Nanobody Changes Against an HMA Domain-Containing Protein

The target is an HMA domain-containing protein from Prevotellaceae, possibly one domain of a longer protein, and the binder is a nanobody; residues in each are numbered straight along the chain shown.

Target sequence: MALAIVSITTFAQKAKSADTLQITTTPQMHCSNCEKKIKGNIRFVKGVKKIDTSISNQTVTIVYEPKKSNYQDFVKAFENIGYSIEKVSNKK

Starting nanobody: QVQLQESGGGLVQTGGSLRLSCKASGRTGGIAAMAWSRQAPGKQREFVASIEVSDGVTYYSGSVKGRFTVSRDNAKETVYLQMNDLKPEDSAVYYCAAADPDPYSPSGFFRVYWGRGTQVTVSS

Predicted structure:
Amino acid sequence: MALAIVSITTFAQKAKSADTLQITTTPQMHCSNCEKKIKGNIRFVKGVKKIDTSISNQTVTIVYEPKKSNYQDFVKAFENIGYSIEKVSNKK
Amino acid sequence: QVQLQESGGGLVQTGGSLRLSCKASGRTGGIAAMAWSRQAPGKQREFVASIEVSDGVTYYSGSVKGRFTVSRDNAKETVYLQMNDLKPEDSAVYYCAAADPDPYSPSGFFRVYWGRGTQVTVSS
């Protein structure tokens, strides 16, 4: 219990230096090329640590450092590759 | 640890061409992608181009597509950026980047390494 709590706390502290953004795109992702385009461009936005795409859920999930980038940086980055984005109604 | 060293920057006339190089050294075997970004004075760093190591697929920002080409020499662990039809707005410090999986984080996390940058100045 204590070791598991400490490990969870340590991981959560590391994760809290990072935030998670979940978004949908317009137009929707239709194929692996859409996913590759998003991953290949967005992963190099400053502070991005992880990016997952799901065609079945029509979501992109981004783990990033909030001191290095913010939502508007992602809005611009996606616009540069032809996508409008909207935040998913979320579960923090 | 991955170290990145850019080279090939300089002064060039509008309409000219320039080729940047970035050599990766250190523990390079896990690099999954390499990229170029650039930053002009007073602007945010912006993505330019990237190349996937495994299949060679490339991506470009809209502002450089058709004019710039990213390529990689597997044997030299070097990525290149061929810049043609250069414009004054391409003037910036160009940074090389590499991404590898982060072995100390949950699956799917990556680390991004950045070089020190090389200056490109395009005169009108």

Every structure and every outcome below is a prediction model's view of the interface, computed rather than measured in a lab.

Trial 1. Problem: Start with F109→Y in CDR3, the nanobody's third binding loop, which adds a hydroxyl to an aromatic ring. How does F109→Y change affinity for the target? Solution: It probably leaves it about unchanged, so the starting design remains the best design so far. The binder's F109 packs against the target's K49, K50 and V63. Y109 still lies along K49 and K50 but loses V63. Both side chains are large aromatics that can rest on the long carbon chains of lysines, which may be why so little changes.

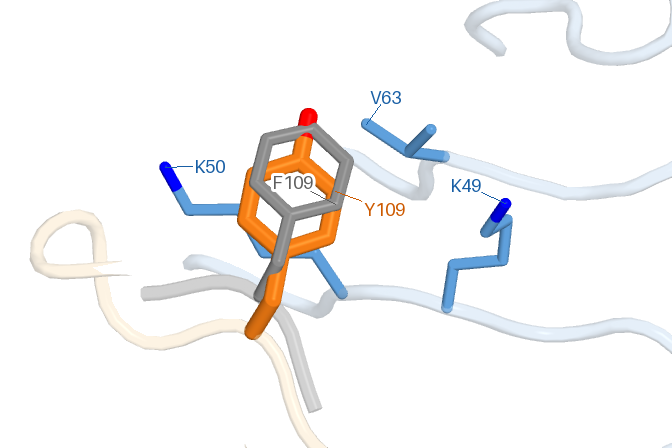
Close-up of F109→Y, with the old side chain in gray, the new one in orange and the target's K49, K50 and V63 in blue. In every panel, a dashed line is a polar contact in that particular model; the discussion ignores those that don't recur across predictions.

Trial 2. Problem: Also in CDR3, A99→L swaps a very small side chain for a larger greasy one. Quick sanity check on A99→L: gain, loss or wash? Solution: A predicted gain, and a plain one. The change is kept, and the best design so far now carries L99. The binder's A99 touches only F44 on the target; L99 packs on both F44 and R43. The binder's S50, in CDR2, also comes into contact with F44. A likely reason is that leucine offers more hydrophobic surface to the target's aromatic ring.

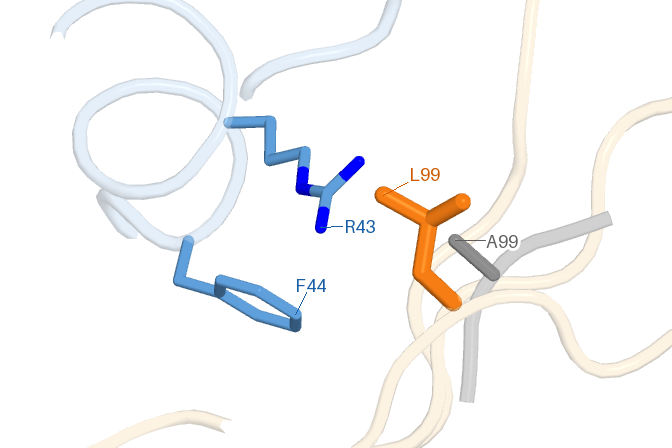
Close-up of A99→L beside the target's R43 and F44.

Trial 3. Problem: Two changes arrive together: S50→F in CDR2, small and polar to large and aromatic, and F110→L in CDR3, aromatic to a smaller greasy chain. Should the pair be avoided? Solution: Yes, predicted binding drops sharply, and the best design so far stands. Before the changes, the binder's S50 packs on the target's F44, while F110 covers R43, V48, K49, K50 and I51 and pairs with K49 backbone to backbone. With both changes made, the model finds no reliable placement for the binder. Perhaps the extra bulk at 50, the lost ring at 110, or both are to blame; this trial cannot separate them.

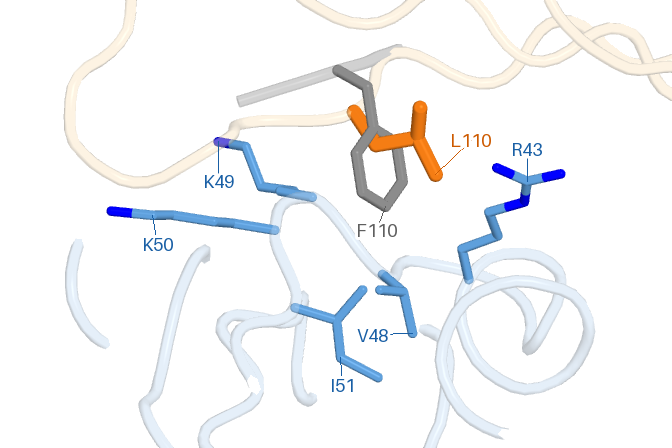
Close-up of F110→L, laid onto the earlier design's placement, with the target's R43, V48, K49, K50 and I51.

Trial 4. Problem: V112→M, near the end of CDR3, replaces a compact greasy side chain with a longer, flexible one. If the binder carried V112→M, would its binding to the target get stronger? Solution: No, it is predicted to weaken greatly instead, and the change is dropped. V112 on the binder packs on the target's F44. With M112, the model can no longer place the binder with any confidence. Both side chains are hydrophobic, so the greater length of methionine is the likelier problem.

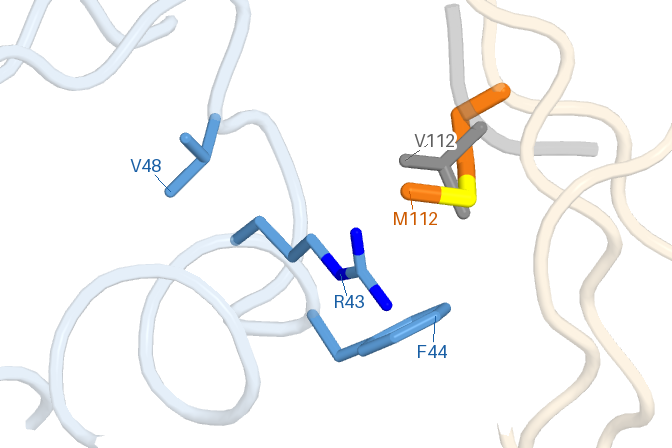
Close-up of V112→M, with the target's R43, F44 and V48.

Trial 5. Problem: F109→Y returns, now on the design with L99 and joined by S105→M, which puts a long greasy chain elsewhere in CDR3. What's the binding outcome of the pair? Solution: A plain predicted improvement; both changes are kept, and the best design so far now has L99, M105 and Y109. Y109 holds the same target residues as F109 did, K49, K50 and V63. Position 105 has no steady contact with the target before or after, and the binder's S107 loses a backbone hydrogen bond to K50. The contacts therefore don't explain the gain. F109→Y alone was neutral in the starting design, but S105→M has not been tried alone, so the credit stays shared.

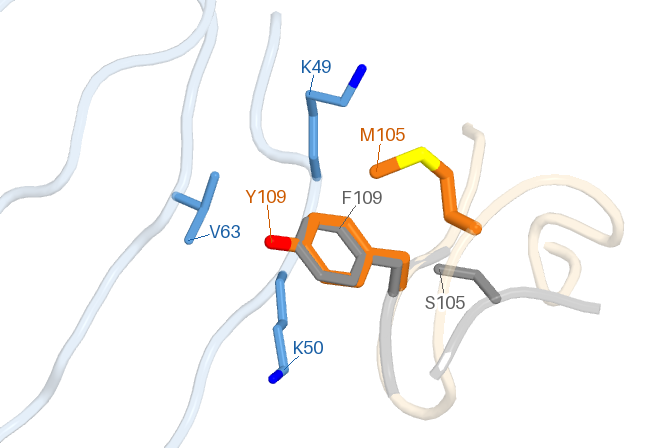
Close-up of S105→M and F109→Y, with the target's K49, K50 and V63.

Trial 6. Problem: R111→D in CDR3 turns a positive charge into a negative one, facing a target rich in lysine. How does R111→D change affinity for the target? Solution: It probably leaves it about the same, so R111 stays. The binder's R111 has no steady target contact, whereas D111 forms a salt bridge with the target's K49. Nearby, the binder's M105 reaches the target's F11 and K14, and P106 reaches F11. Opposite charges readily account for the salt bridge, but the contacts don't show why these additions bring no predicted benefit.

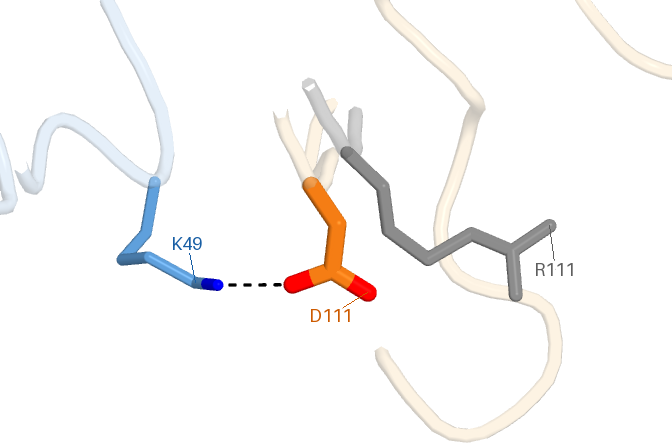
Close-up of R111→D beside the target's K49.

Trial 7. Problem: R111→D is tried again, this time with A32→Q, a small greasy residue made longer and polar in CDR1. Quick sanity check on the pair: gain, loss or wash? Solution: A predicted wash, and neither change is carried forward. Q32, like A32, makes no steady target contact. D111 forms salt bridges with the target's K14 and K49, the binder's D102 forms one with K14, and M105 packs on F11. The backbone of the binder's F110 gains a hydrogen bond to K49, but its packing on I51 goes, as does packing between the binder's Q44 and the target's D73. These losses may offset the gains.

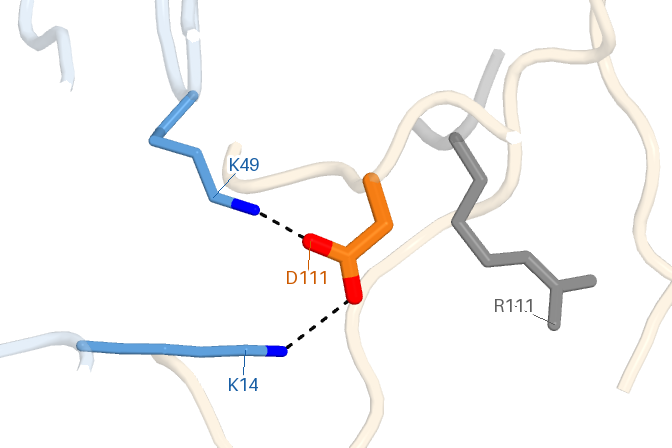
Close-up of R111→D from the paired change, with the target's K14 and K49.

Trial 8. Problem: L99→R puts a long, positively charged side chain where the best design so far has leucine in CDR3. Should L99→R be avoided? Solution: Yes, predicted binding drops by a wide margin, and L99 stays. The binder's L99 packs on the target's R43 and F44. Once it is arginine, the model has no trustworthy placement to offer. The simplest inference is charge: R99 would sit near the target's own positive R43, in a spot where a greasy side chain had been covering F44.

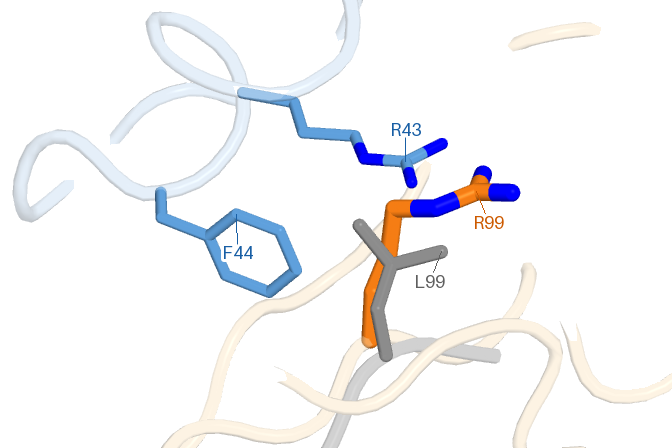
Close-up of L99→R, with the target's R43 and F44.

Trial 9. Problem: Y109→E in CDR3 trades an aromatic ring for a negative charge, with lysines on the target's side. If the binder carried Y109→E, would its binding to the target get stronger? Solution: No, it is predicted to weaken severely, and Y109 is retained. The binder's Y109 packs on K49, K50 and V63 of the target; E109 keeps only K50, and no salt bridge appears. The binder's S107 does gain a backbone hydrogen bond to K50, which doesn't rescue the result. Losing the broad ring probably costs more than the new charge returns.

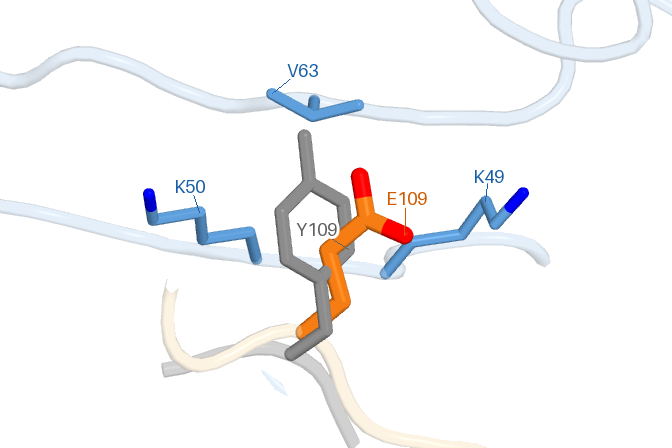
Close-up of Y109→E, with the target's K49, K50 and V63.

Trial 10. Problem: S107→W and G108→W place two of the largest side chains next to each other in CDR3. What's the binding outcome of this pair? Solution: A large predicted reduction, so S107 and G108 remain. In the best design so far, the binder's S107 only grazes the target's K50, and G108 only grazes K49 and K50. With both tryptophans in place, no dependable arrangement emerges. Two bulky rings may be too much for a stretch that meets the target so lightly, though the trial doesn't say which one does more harm.

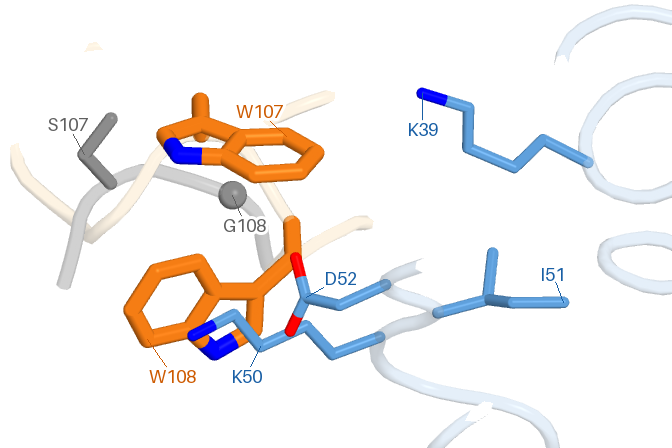
Close-up of S107→W and G108→W, laid onto the earlier design's placement, with the target's K39, K50, I51 and D52.

Trial 11. Problem: D100→L in CDR3 removes a negative charge and puts a greasy side chain in its place. How does D100→L change affinity for the target? Solution: It probably raises it, plainly, and the change is kept: the best design so far now carries L99, L100, M105 and Y109. Neither D100 nor L100 on the binder has a steady contact with the target, and no other contact changes stand out. The contacts don't explain this gain, so it is best taken as a result without a known cause.

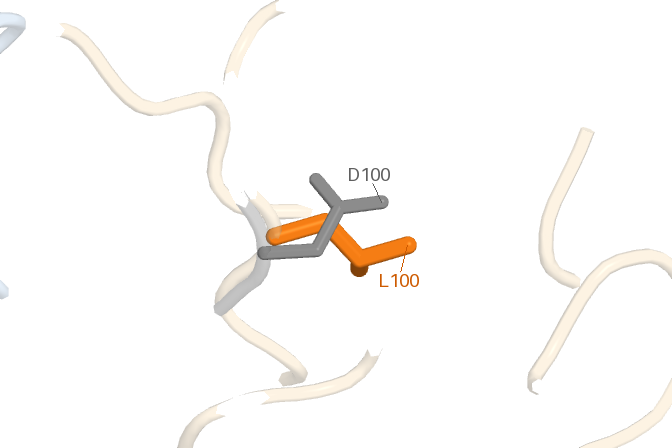
Close-up of D100→L, where no target residue lies close enough to be drawn.

Trial 12. Problem: S50→H in CDR2 brings in a larger polar ring, while L99→I in CDR3 only reshapes a greasy side chain. Quick sanity check on the pair: gain, loss or wash? Solution: A plain predicted loss, and both changes are dropped. The side chain of the binder's S50 hydrogen-bonds to the backbone of the target's G40 and packs on F44. H50 packs on G40 and F44 but lacks that hydrogen bond, which may be part of the cost. I99 touches R43 and F44 just as L99 did. Elsewhere, the binder's R45 leaves the target's K46, and F47 leaves F44. The two changes can't be told apart here.

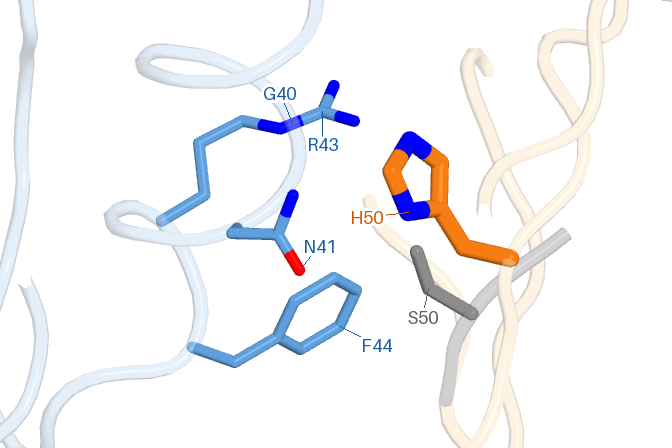
Close-up of S50→H, with the target's G40, N41, R43 and F44.

Trial 13. Problem: A35→L in CDR1 enlarges a small greasy side chain. Should A35→L be avoided? Solution: Yes, predicted binding falls steeply, and A35 stays. The binder's A35 packs on the target's F44. With L35, the model loses its grip on where the binder sits. Both residues are hydrophobic, so size is the likely difference: there may be no space for the larger one.

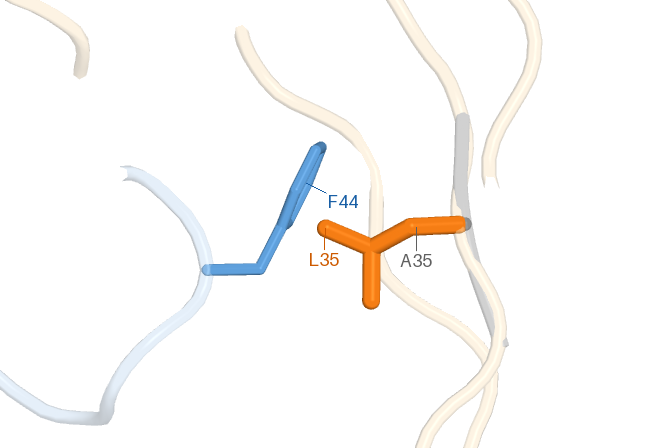
Close-up of A35→L, laid onto the earlier design's placement, with the target's F44.

Trial 14. Problem: A35→L comes back with S50→L, so CDR1 and CDR2 each gain a larger greasy residue. If the binder carried both, would its binding to the target get stronger? Solution: No, it is predicted to become much weaker, and neither change is carried forward. The binder's A35 packs on the target's F44, and S50 packs there too while its side chain hydrogen-bonds to the backbone of G40. With both leucines, neither position has a reliable placement. A35→L alone already did as badly, so crowding at 35 could be enough; the effect of S50→L remains unknown.

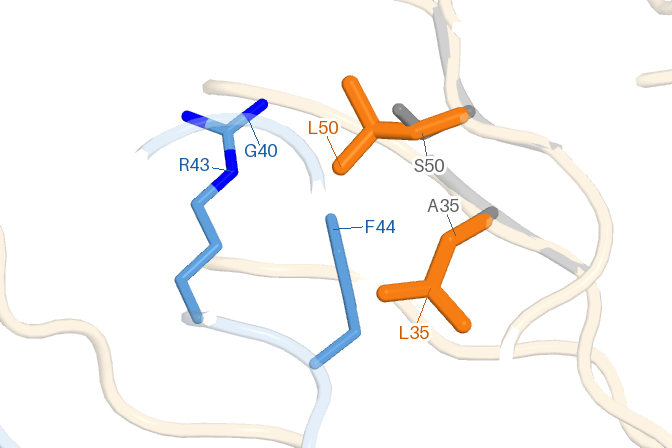
Close-up of A35→L and S50→L, laid onto the earlier design's placement, with the target's G40, R43 and F44.

Trial 15. Problem: V112→F in CDR3 offers an aromatic ring in place of a compact greasy side chain. What's the binding outcome of V112→F? Solution: A plain predicted reduction, so V112 stays. F112 packs on the target's F44, as V112 did, and adds R43. The binder's D55 also gains a salt bridge with K36, and Y59 reaches N41. Against that, the binder's R45 loses K46, F47 loses N41, and G62 loses its backbone pairing with N80. As with methionine here, the larger side chain may fit poorly and disturb its surroundings.

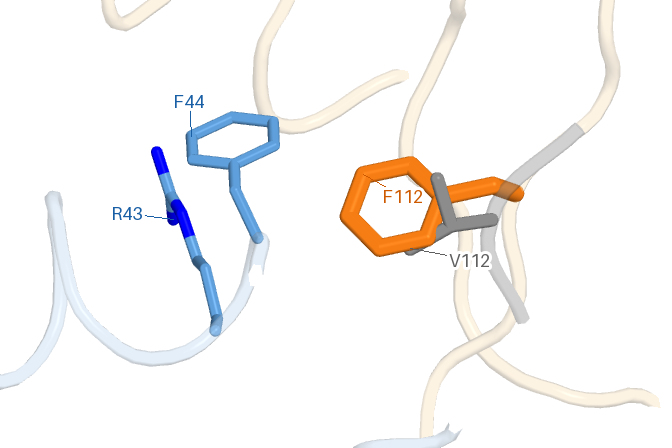
Close-up of V112→F, with the target's R43 and F44.

Trial 16. Problem: E52→K in CDR2 reverses a charge, from negative to positive. How does E52→K change affinity for the target? Solution: It probably lowers it drastically, and E52 is kept. The binder's E52 forms a salt bridge with the target's R43. K52 would set positive against positive, and the model no longer finds a believable position for the binder. Swapping attraction for repulsion is the natural inference.

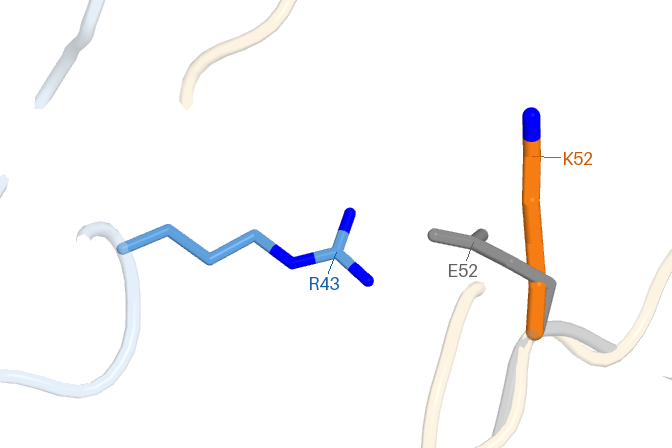
Close-up of E52→K, laid onto the earlier design's placement, with the target's R43.

Trial 17. Problem: F110→E in CDR3 exchanges an aromatic ring for a shorter, negatively charged side chain. Quick sanity check on F110→E: gain, loss or wash? Solution: A predicted loss, and a large one; F110 stays. The binder's F110 packs on R43, V48, K49, K50 and I51 of the target. E110 keeps only the backbone-to-backbone hydrogen bond with K49, and the binder's R45 loses K46. The hydrophobic ring appears to matter here, and a negative charge among positive residues doesn't replace it.

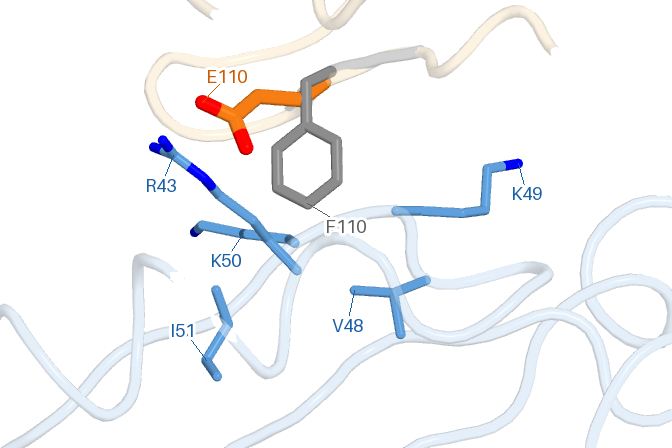
Close-up of F110→E, with the target's R43, V48, K49, K50 and I51.

The overall best is therefore the design reached with A99→L, S105→M, F109→Y and D100→L, predicted to bind far better than the starting nanobody.

Final nanobody: QVQLQESGGGLVQTGGSLRLSCKASGRTGGIAAMAWSRQAPGKQREFVASIEVSDGVTYYSGSVKGRFTVSRDNAKETVYLQMNDLKPEDSAVYYCAALLPDPYMPSGYFRVYWGRGTQVTVSS

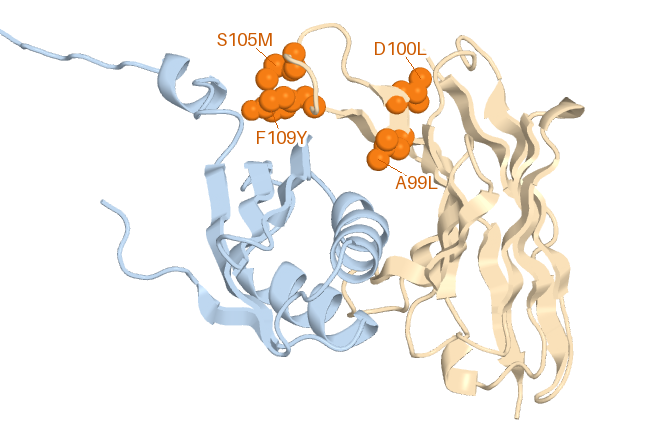
The whole final complex, with the target in pale blue, the nanobody in pale orange and the side chains that differ from the start as orange spheres.

What does this target want from a binder? The predictions favor a compact, greasy cluster around the target's F44. Small side chains suit binder positions 35 and 112: leucine at 35, and methionine or phenylalanine at 112, all lower predicted binding. Position 99 has more room, and leucine there beats alanine, but arginine is strongly disfavored. Isoleucine was tried only alongside S50→H, so its own effect is open. Serine at 50 looks worth keeping, since it touches F44 and bonds to the backbone of G40, although every replacement there came with another change.

Around the target's K49 and K50, the predictions favor broad aromatic side chains. Position 109 accepts phenylalanine or tyrosine but not glutamate, and 110 favors phenylalanine over glutamate; leucine at 110 was tested only in a pair. A negative charge does suit position 52, where glutamate meets R43 and lysine is strongly disfavored. At 111, aspartate gains salt bridges without any predicted benefit, so more contacts do not guarantee a better design.

The predictions also advise against filling 107 and 108 with two tryptophans together. Leucine at 100 helps for reasons the contacts don't show, and methionine at 105 belongs to a helpful pair whose credit is undivided.